# Nanobody design against a bacterial peptidoglycan-binding protein

Target, a bacterial peptidoglycan-binding protein: MTSRELFDRAIEVVLEHEGDTYTDNPVDRGGPTKFGIAQRWNPDLDVASLTRERAIEVYWERYWRGQRYEFLPEAIAIKVFDLAVNLGNKTAVTCLQRALQASGLRVVIDGILGTETCGAAEQADQKALMAALRSEAAGEYRLRVARSADQIVFQGGWLNRAYA

Starting nanobody, numbered sequentially along the chain: QVQLQESGGGLVQPGGSLRLSCAASGSIFGDVFDGWYRQAPGKQRELVAAIYDDVEPWYADSVKGRFTISRDNAKNTVYLQMNSLKPEDTAVYYCTAIYVGLKEEYWGQGTQVTVSS

Modelled complex:
């Protein structure tokens, strides 16, 4: 499976979670958002006018390409990418690395998706790894609310995403 | 952590040229959105040029054809070549680095560009 073929599967999951609604919620730290693409992090785009097709290419170009997701087992790659879209790449990879340690595998927790982390993900019991990864993601979302109470409006959706 | 340092600003006559440099300490170039913003006195900050790896550079309409953004990954430096300068280009110019996947944003302290006769 090519990196693009895996991405095409992963992006369908992401867009199912993000939907197609333009929002400008004042408590959303990313500002105006469409297809899960926030104006703050993409200042050269006109987010309000994004098409679905352009949004997919933004995800490919800015979020997926070069991040080594294609070297993870498919289900893990899709989950980590979905989390990275919302939590940021470094935080999502940290969740994976902690999940790997919880599964008994030695990896450095550095937020970098390198050959050690990818190799450990291939060796791990996939069911156990997915369960641990979901738990780590849920923990991260709870911490974000604990640090900034105005984020509580997102918690239900974030926890649903973590355990999906 | 990333620190950005602009240089190359100054006083120039209309029609002149300047090249701004933005040197980064840290490991953020190549995987990030790099941009140049400007802010004239009493005005809001505006994005004037941007570069993202493997994509065509973006330019504001007011600078298209006159400004060119480029990146030297070996030197961790982003450049803004400004040609055919006009008085309305007078502003403080800031470089930025946004690591989109990390949702992290870094700014330089700014460098003054003044275009006057």
């Amino acid at each position: 499976m090519t990196s693009r073929e895996l991405f095409d599967r992963a992006i369908e999951v992401v867009l199912e979670h993000e939907g197609d609604t333009y929002t400008d919620n004042p408590v959303d730290r990313g500002g105006p958002t469409k297809f899960g693409i926030a104006q703050r992090w993409n200042p050269d785009l006109d987010v309000a006018s994004l098409t679905r097709e352009r949004a997919i290419e933004v995800y490919w170009e800015r979020y997926w390409r070069g991040q080594r997701y294609e070297f993870l087992p498919e289900a893990i790659a899709i989950k980590v990418f979905d989390l990275a879209v919302n939590l940021g790449n470094k935080t999502a990879v940290t969740c994976l690395q902690r999940a790997l340690q919880a599964s008994g595998l030695r990896v450095v927790i550095d937020g970098i998706l390198g050959t050690e982390t990818c190799g450990a993900a291939e060796q791990a019991d996939q069911k156990a790894l997915m369960a641990a990864l979901r738990s780590e993601a849920a923990g991260e979302y709870r911490l974000r609310v604990a640090r900034s109470a105005d984020q509580i409006v997102f918690q239900g959706g974030w926890l649903n995403r973590a355990y999906a | 952590q990333v620190q950005l340092q602009e240089s190359g600003g100054g006083l120039v006559q209309p029609g002149g040229s300047l090249r701004l440099s933005c040197a980064a300490s840290g490991s953020i170039f190549g995987d990030v959105f790099d941009g140049w913003y400007r802010q004239a006195p009493g005005k809001q900050r505006e994005l004037v040029a941007a570069i993202y790896d493997d994509v065509e550079p973006w330019y504001a309409d007011s600078v298209k054809g006159r400004f060119t953004i480029s990146r030297d990954n070996a030197k961790n430096t982003v450049y803004l070549q400004m040609n055919s300068l006009k008085p309305e280009d007078t502003a403080v110019y800031y470089c930025t680095a946004i690591y989109v996947g990390l949702k992290e944003e870094y700014w330089g302290q700014g460098t003054q560009v003044t275009v006057s006769s």

Every structure and binding outcome described here was predicted by computation, not measured.

1. L to N at position 102 and K to Q at position 103 improved the modelled interface, giving a new running best. The starting design had no reliable placement. Now, in CDR3, N102 lay against target K90 and hydrogen-bonded to its backbone, while Q103 rested on target W41 and G88 and bonded to the backbone of V85 and N86. Amides plausibly suit this exposed backbone.

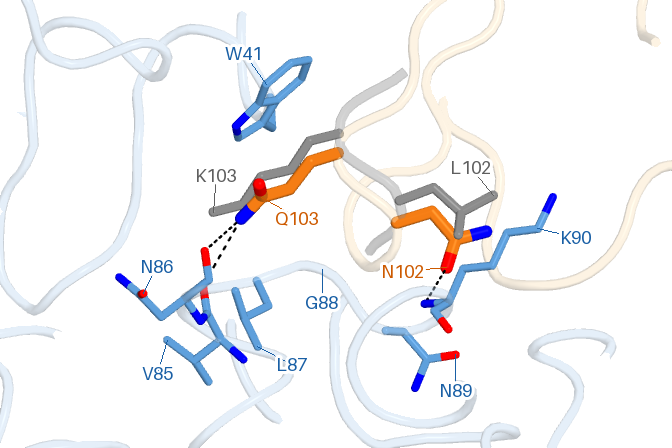
L to N at position 102 and K to Q at position 103 (old side chains gray, new orange), with target W41, V85, N86 and K90 (blue). Only one of the repeated predictions is pictured each time, with dashes for its possible hydrogen bonds; some don't hold up in repeat predictions, and the text doesn't count them.

2. Y to S at position 52 and D to E at position 53 were expected to hurt and were dropped. In CDR2, Y52 had leaned on target R62 and hydrogen-bonded to the E61 backbone, while D53 formed a salt bridge with target R65. Neither replacement held a steady contact, although glutamate preserved the charge.

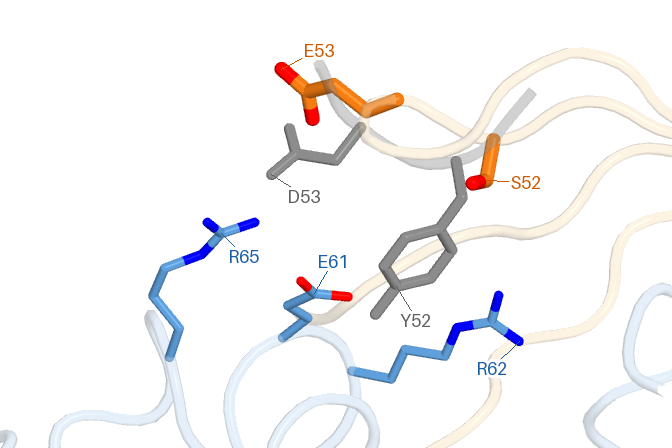
Y to S at position 52 and D to E at position 53, with target E61, R62 and R65.

3. D to W at position 31 and Y to E at position 52 were predicted to be strongly deleterious. D31, in CDR1, had only grazed target R65 and Q67, yet the variant could not be reliably placed. Losing the tyrosine's contacts may have contributed.

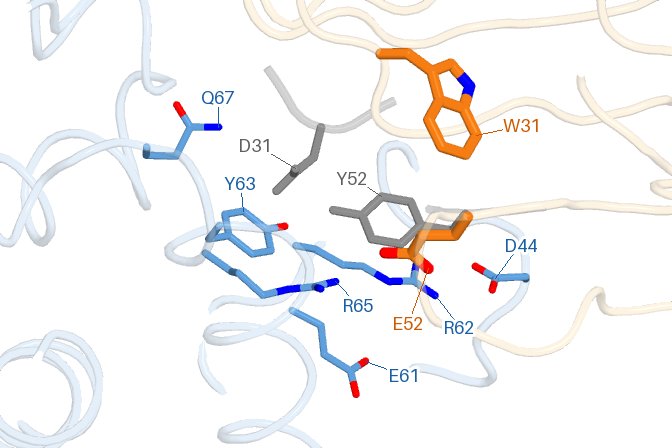
D to W at position 31 and Y to E at position 52, overlaid on the earlier pose near target R62 and R65.

4. With E to H at position 104 and E to D at position 105, the modelled interface deteriorated sharply, leaving no dependable binding mode. E104 had been peripheral, but E105 had paired with target R40 and lain against W41. The shorter aspartate may not reach them.

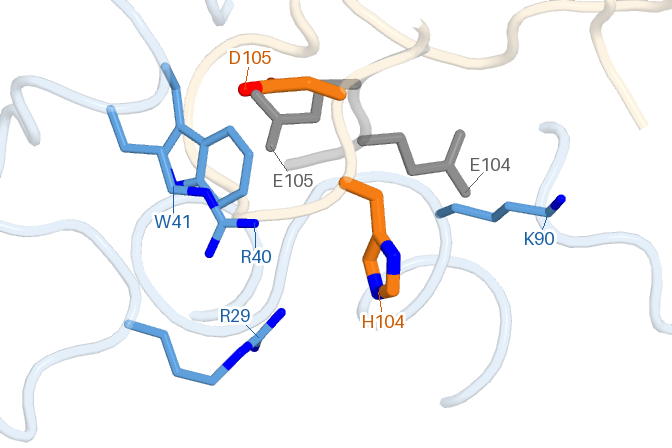
E to H at position 104 and E to D at position 105, overlaid on the earlier pose near target R40 and W41.

5. G to Q at position 30 and F to V at position 33 greatly improved the modelled interface and joined the running best. Position 30 made no lasting contact before or after, and valine sat on target P43 and D44 as phenylalanine had. The smaller side chain may fit more easily, but the contacts do not explain the gain.

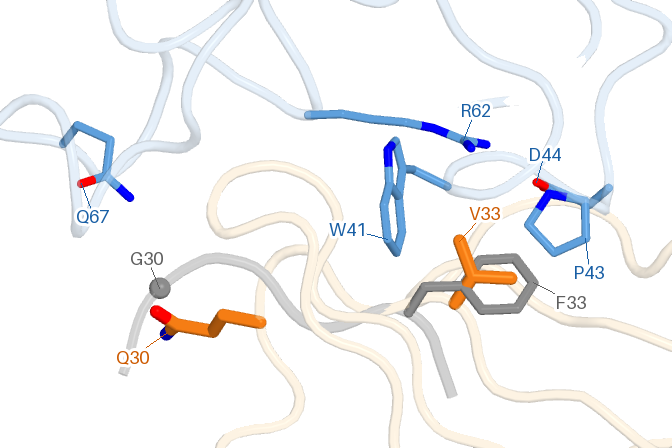
G to Q at position 30 and F to V at position 33, with target P43 and D44.

6. G to S at position 101 and E to V at position 104 were predicted to be roughly neutral and were not kept. Serine preserved the main-chain hydrogen bond with target N89, touched Y63 and bonded to Q67, while V104 remained marginal. The added contacts brought the pair no clear advantage.

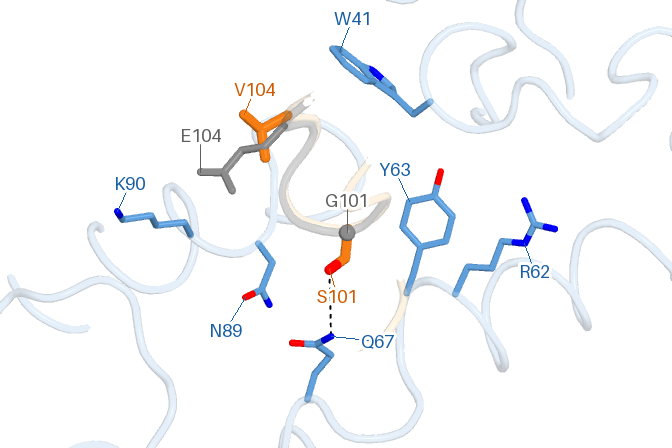
G to S at position 101 and E to V at position 104, with target Y63, Q67 and N89.

7. Y to L at position 52 and W to N at position 58 were expected to reduce affinity. Leucine, lacking a hydroxyl, lost the bond to target E61 and only brushed R62. N58 stayed against target D44 and gained a hydrogen bond to the P43 backbone, apparently too little to compensate.

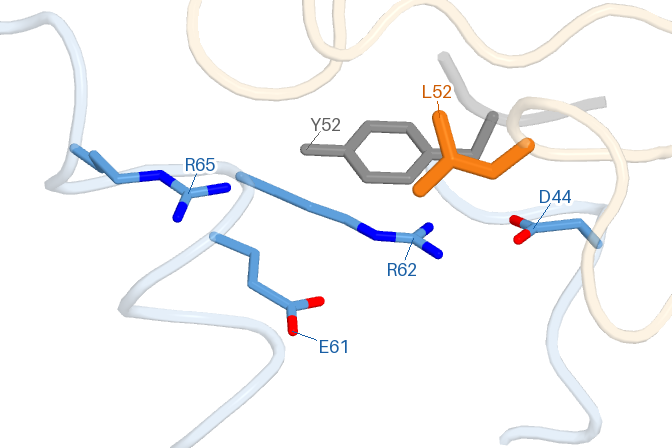
Y to L at position 52, with target D44, E61 and R62.

8. Y to L at position 52, now with Q to K at position 103, was expected to hurt badly. Leucine touched target R62 but again missed the E61 backbone. Lysine reproduced the glutamine's contacts, so any cost it carried may have come from confining a charge beside target W41.

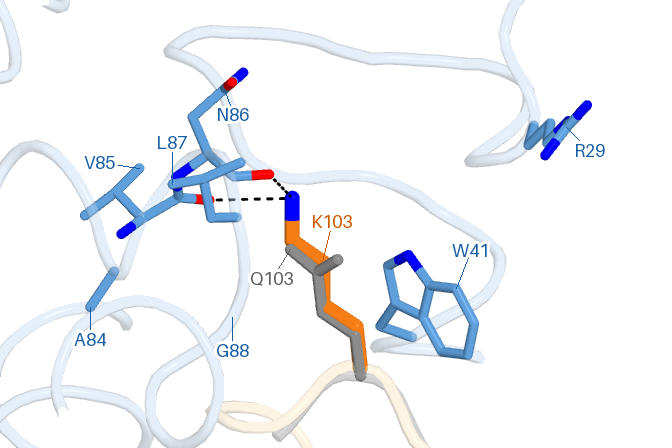
Q to K at position 103, with target W41, V85, N86 and G88.

9. A to H at position 50 and E to M at position 104 were predicted to be highly deleterious, and no trustworthy placement remained. A50 had sat against target D44, where histidine may be too bulky. E104 had only skimmed target W41 and K90, though its replacement could also have mattered.

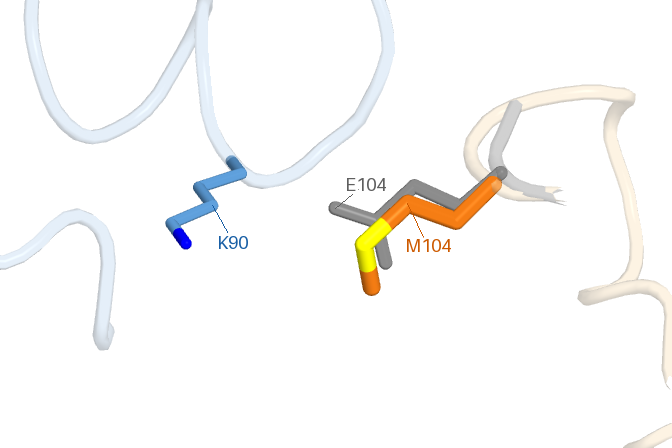
E to M at position 104, overlaid on the earlier pose near target K90.

10. After G to F at position 101 and E to N at position 105, the modelled interface deteriorated markedly. Phenylalanine spread over target Y63, Q67, Y69 and N89, but the uncharged N105 lost the salt bridge to target R40 and most contact with W41. That loss, crowding by the ring, or both could be responsible.

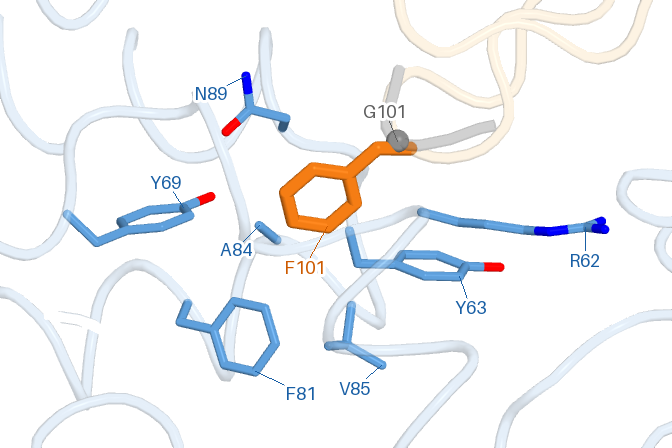
G to F at position 101, with target Y63, Y69 and N89.

11. I to L at position 98 and G to S at position 101 were expected to reduce affinity. Leucine still met target W41 and P43, and serine behaved as in trial 6. However, binder Q103 lost its bond to target V85, and binder E105 came away from W41, suggesting a shift in CDR3.

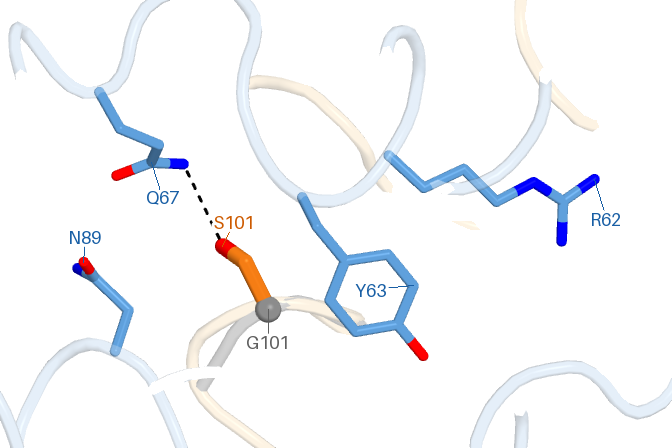
G to S at position 101, with target Y63, Q67 and N89.

12. D to W at position 31 and Y to R at position 52 were expected to hurt considerably. Both new residues touched target R62. Arginine traded the bond to target E61 for a salt bridge with D44, but came close to target R54 and R62, where like charges probably repelled it.

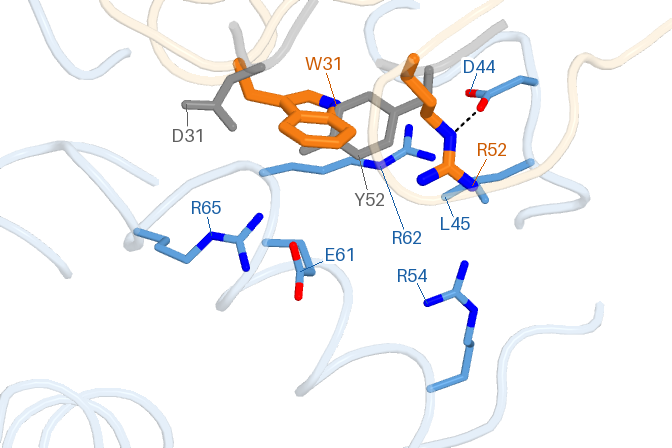
D to W at position 31 and Y to R at position 52, with target D44, R54 and R62.

13. D to E at position 31 and V to L at position 100 were predicted to be deleterious. E31 gained a hydrogen bond to target Q67, and leucine kept valine's partners, target W41, R62 and Y63. Binder Q103 and E105 suffered the same losses as in trial 11, so the larger leucine may have displaced the loop.

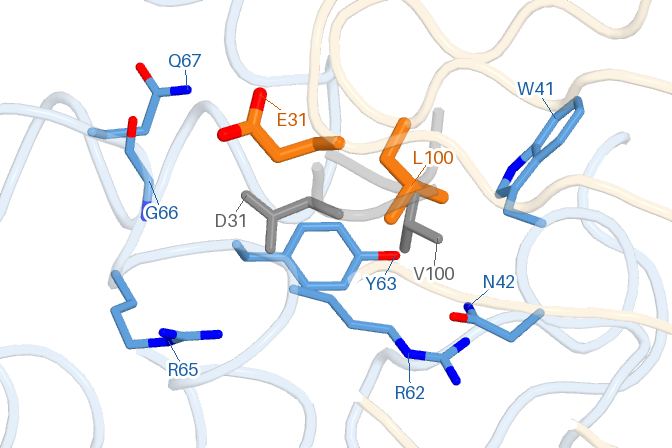
D to E at position 31 and V to L at position 100, with target W41, Y63 and Q67.

14. G to F at position 101 and E to Q at position 104 were expected to reduce affinity greatly. The ring reached as far as target F81 and A84, while position 104 stayed peripheral. Since binder E105 was retained this time, phenylalanine itself seemed a poor fit despite its extensive contacts.

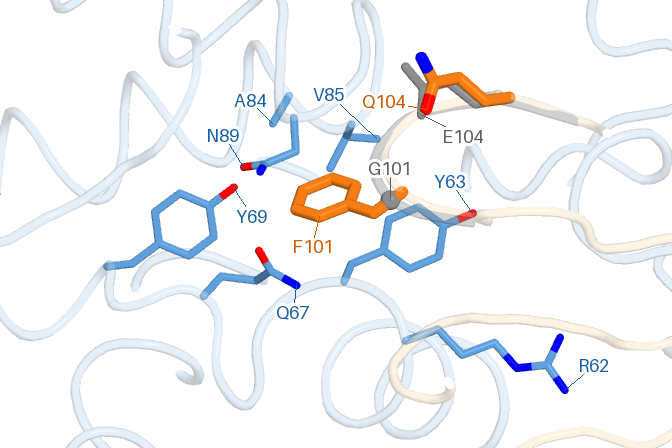
G to F at position 101 and E to Q at position 104, with target Y63, Y69 and A84.

15. With V to R at position 33 and Y to H at position 52, the modelled interface deteriorated severely. Arginine paired with target D44 but left P43 and approached the positive R62, while histidine kept none of the tyrosine's contacts. A new salt bridge from binder D54 to target R65 did not rescue the variant.

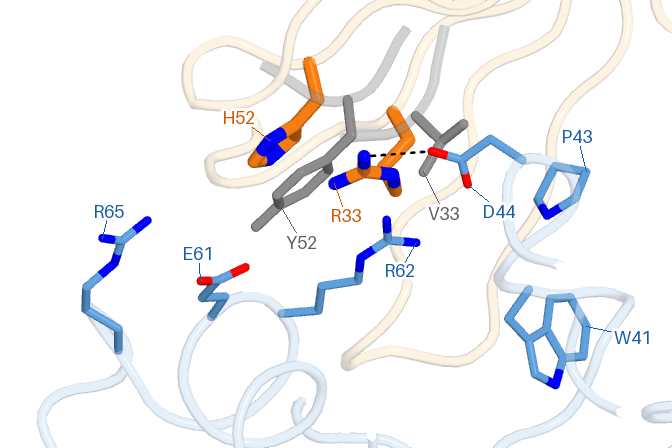
V to R at position 33 and Y to H at position 52, with target P43, D44 and R62.

16. D to E at position 31 and V to E at position 33 were predicted to be very deleterious. The binder's placement became uncertain. Valine had rested on target P43 and D44, so glutamate may have been repelled by that aspartate.

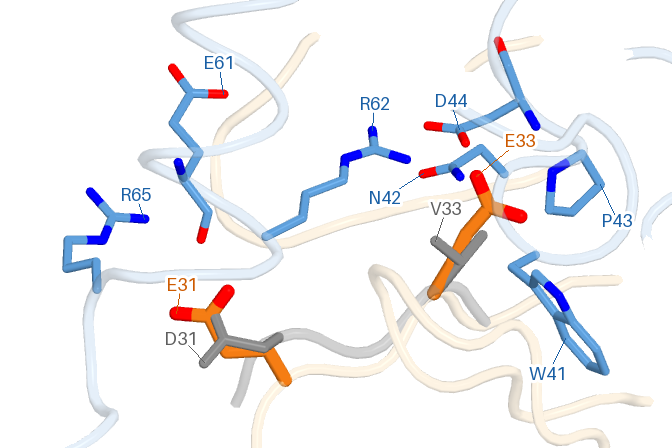
D to E at position 31 and V to E at position 33, overlaid on the earlier pose near target P43 and D44.

17. V to P at position 100 and G to A at position 101 were expected to enhance affinity, and both mutations entered the running best. Proline kept valine's partners and added target N42. Alanine reached target Y63 while preserving the main-chain bond to N89. Both residues also restrict backbone motion, which may have steadied CDR3.

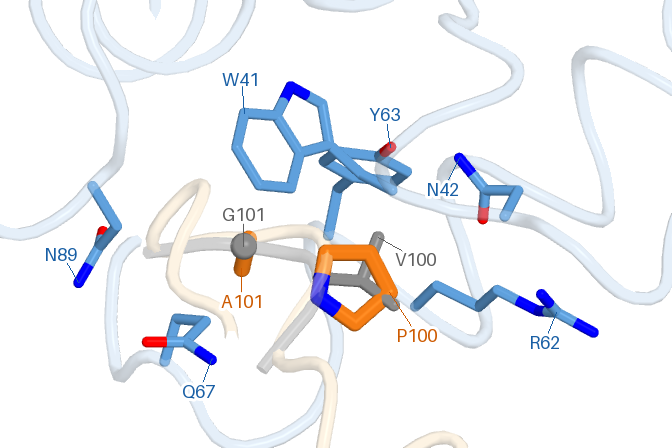
V to P at position 100 and G to A at position 101, with target N42, Y63 and N89.

18. D to L at position 31 and P to I at position 57 were expected to hurt. Leucine settled against target R65 and Q67, while position 57 still lacked a stable contact. Binder E56 gained a salt bridge to target R54, but binder D53 neared the like-charged target E61 and binder Q103 lost its bond to V85, perhaps outweighing the gains.

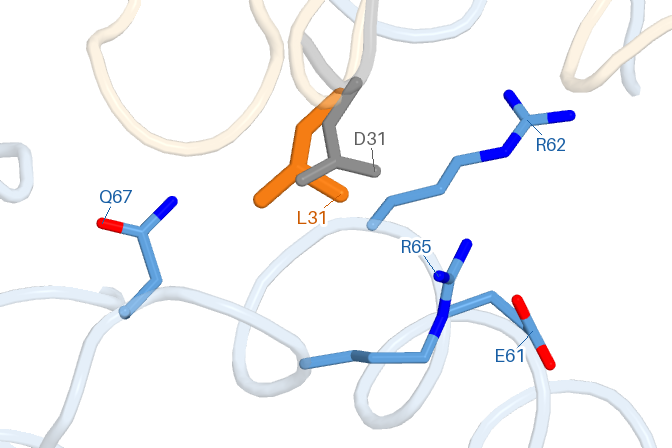
D to L at position 31, with target R65 and Q67.

The best design overall carried the mutations from trials 1, 5 and 17, and its confidently modelled interface was greatly improved over the start.

Final nanobody: QVQLQESGGGLVQPGGSLRLSCAASGSIFQDVVDGWYRQAPGKQRELVAAIYDDVEPWYADSVKGRFTISRDNAKNTVYLQMNSLKPEDTAVYYCTAIYPANQEEYWGQGTQVTVSS

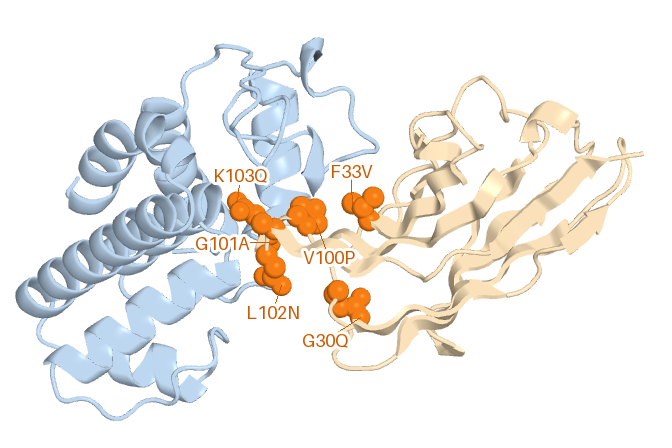
The final complex, with the target pale blue, the binder pale orange and side chains that differ from the start as orange spheres.

The predictions favored a compact CDR3 fitted around target W41 and Y63. On the binder, this meant nonpolar I98 and P100, a small residue at 101 with its main chain bonded to target N89, a neutral amide at 103 for the target's V85 and N86 backbone, and glutamate at 105 to reach target R40. Binder V33, L47 and W58 covered the target patch at P43 and D44. Binder Y52 supplied a ring for target R62 and a hydrogen bond for E61, and binder D53 paired with target R65.

Because mutations came in pairs, individual preferences remained inferences. The predictions favored avoiding charge at binder position 33, lysine at 103, extra bulk at 50, 100 or 101, and replacement of Y52 or E105. New contacts generally did not help when established ones were lost.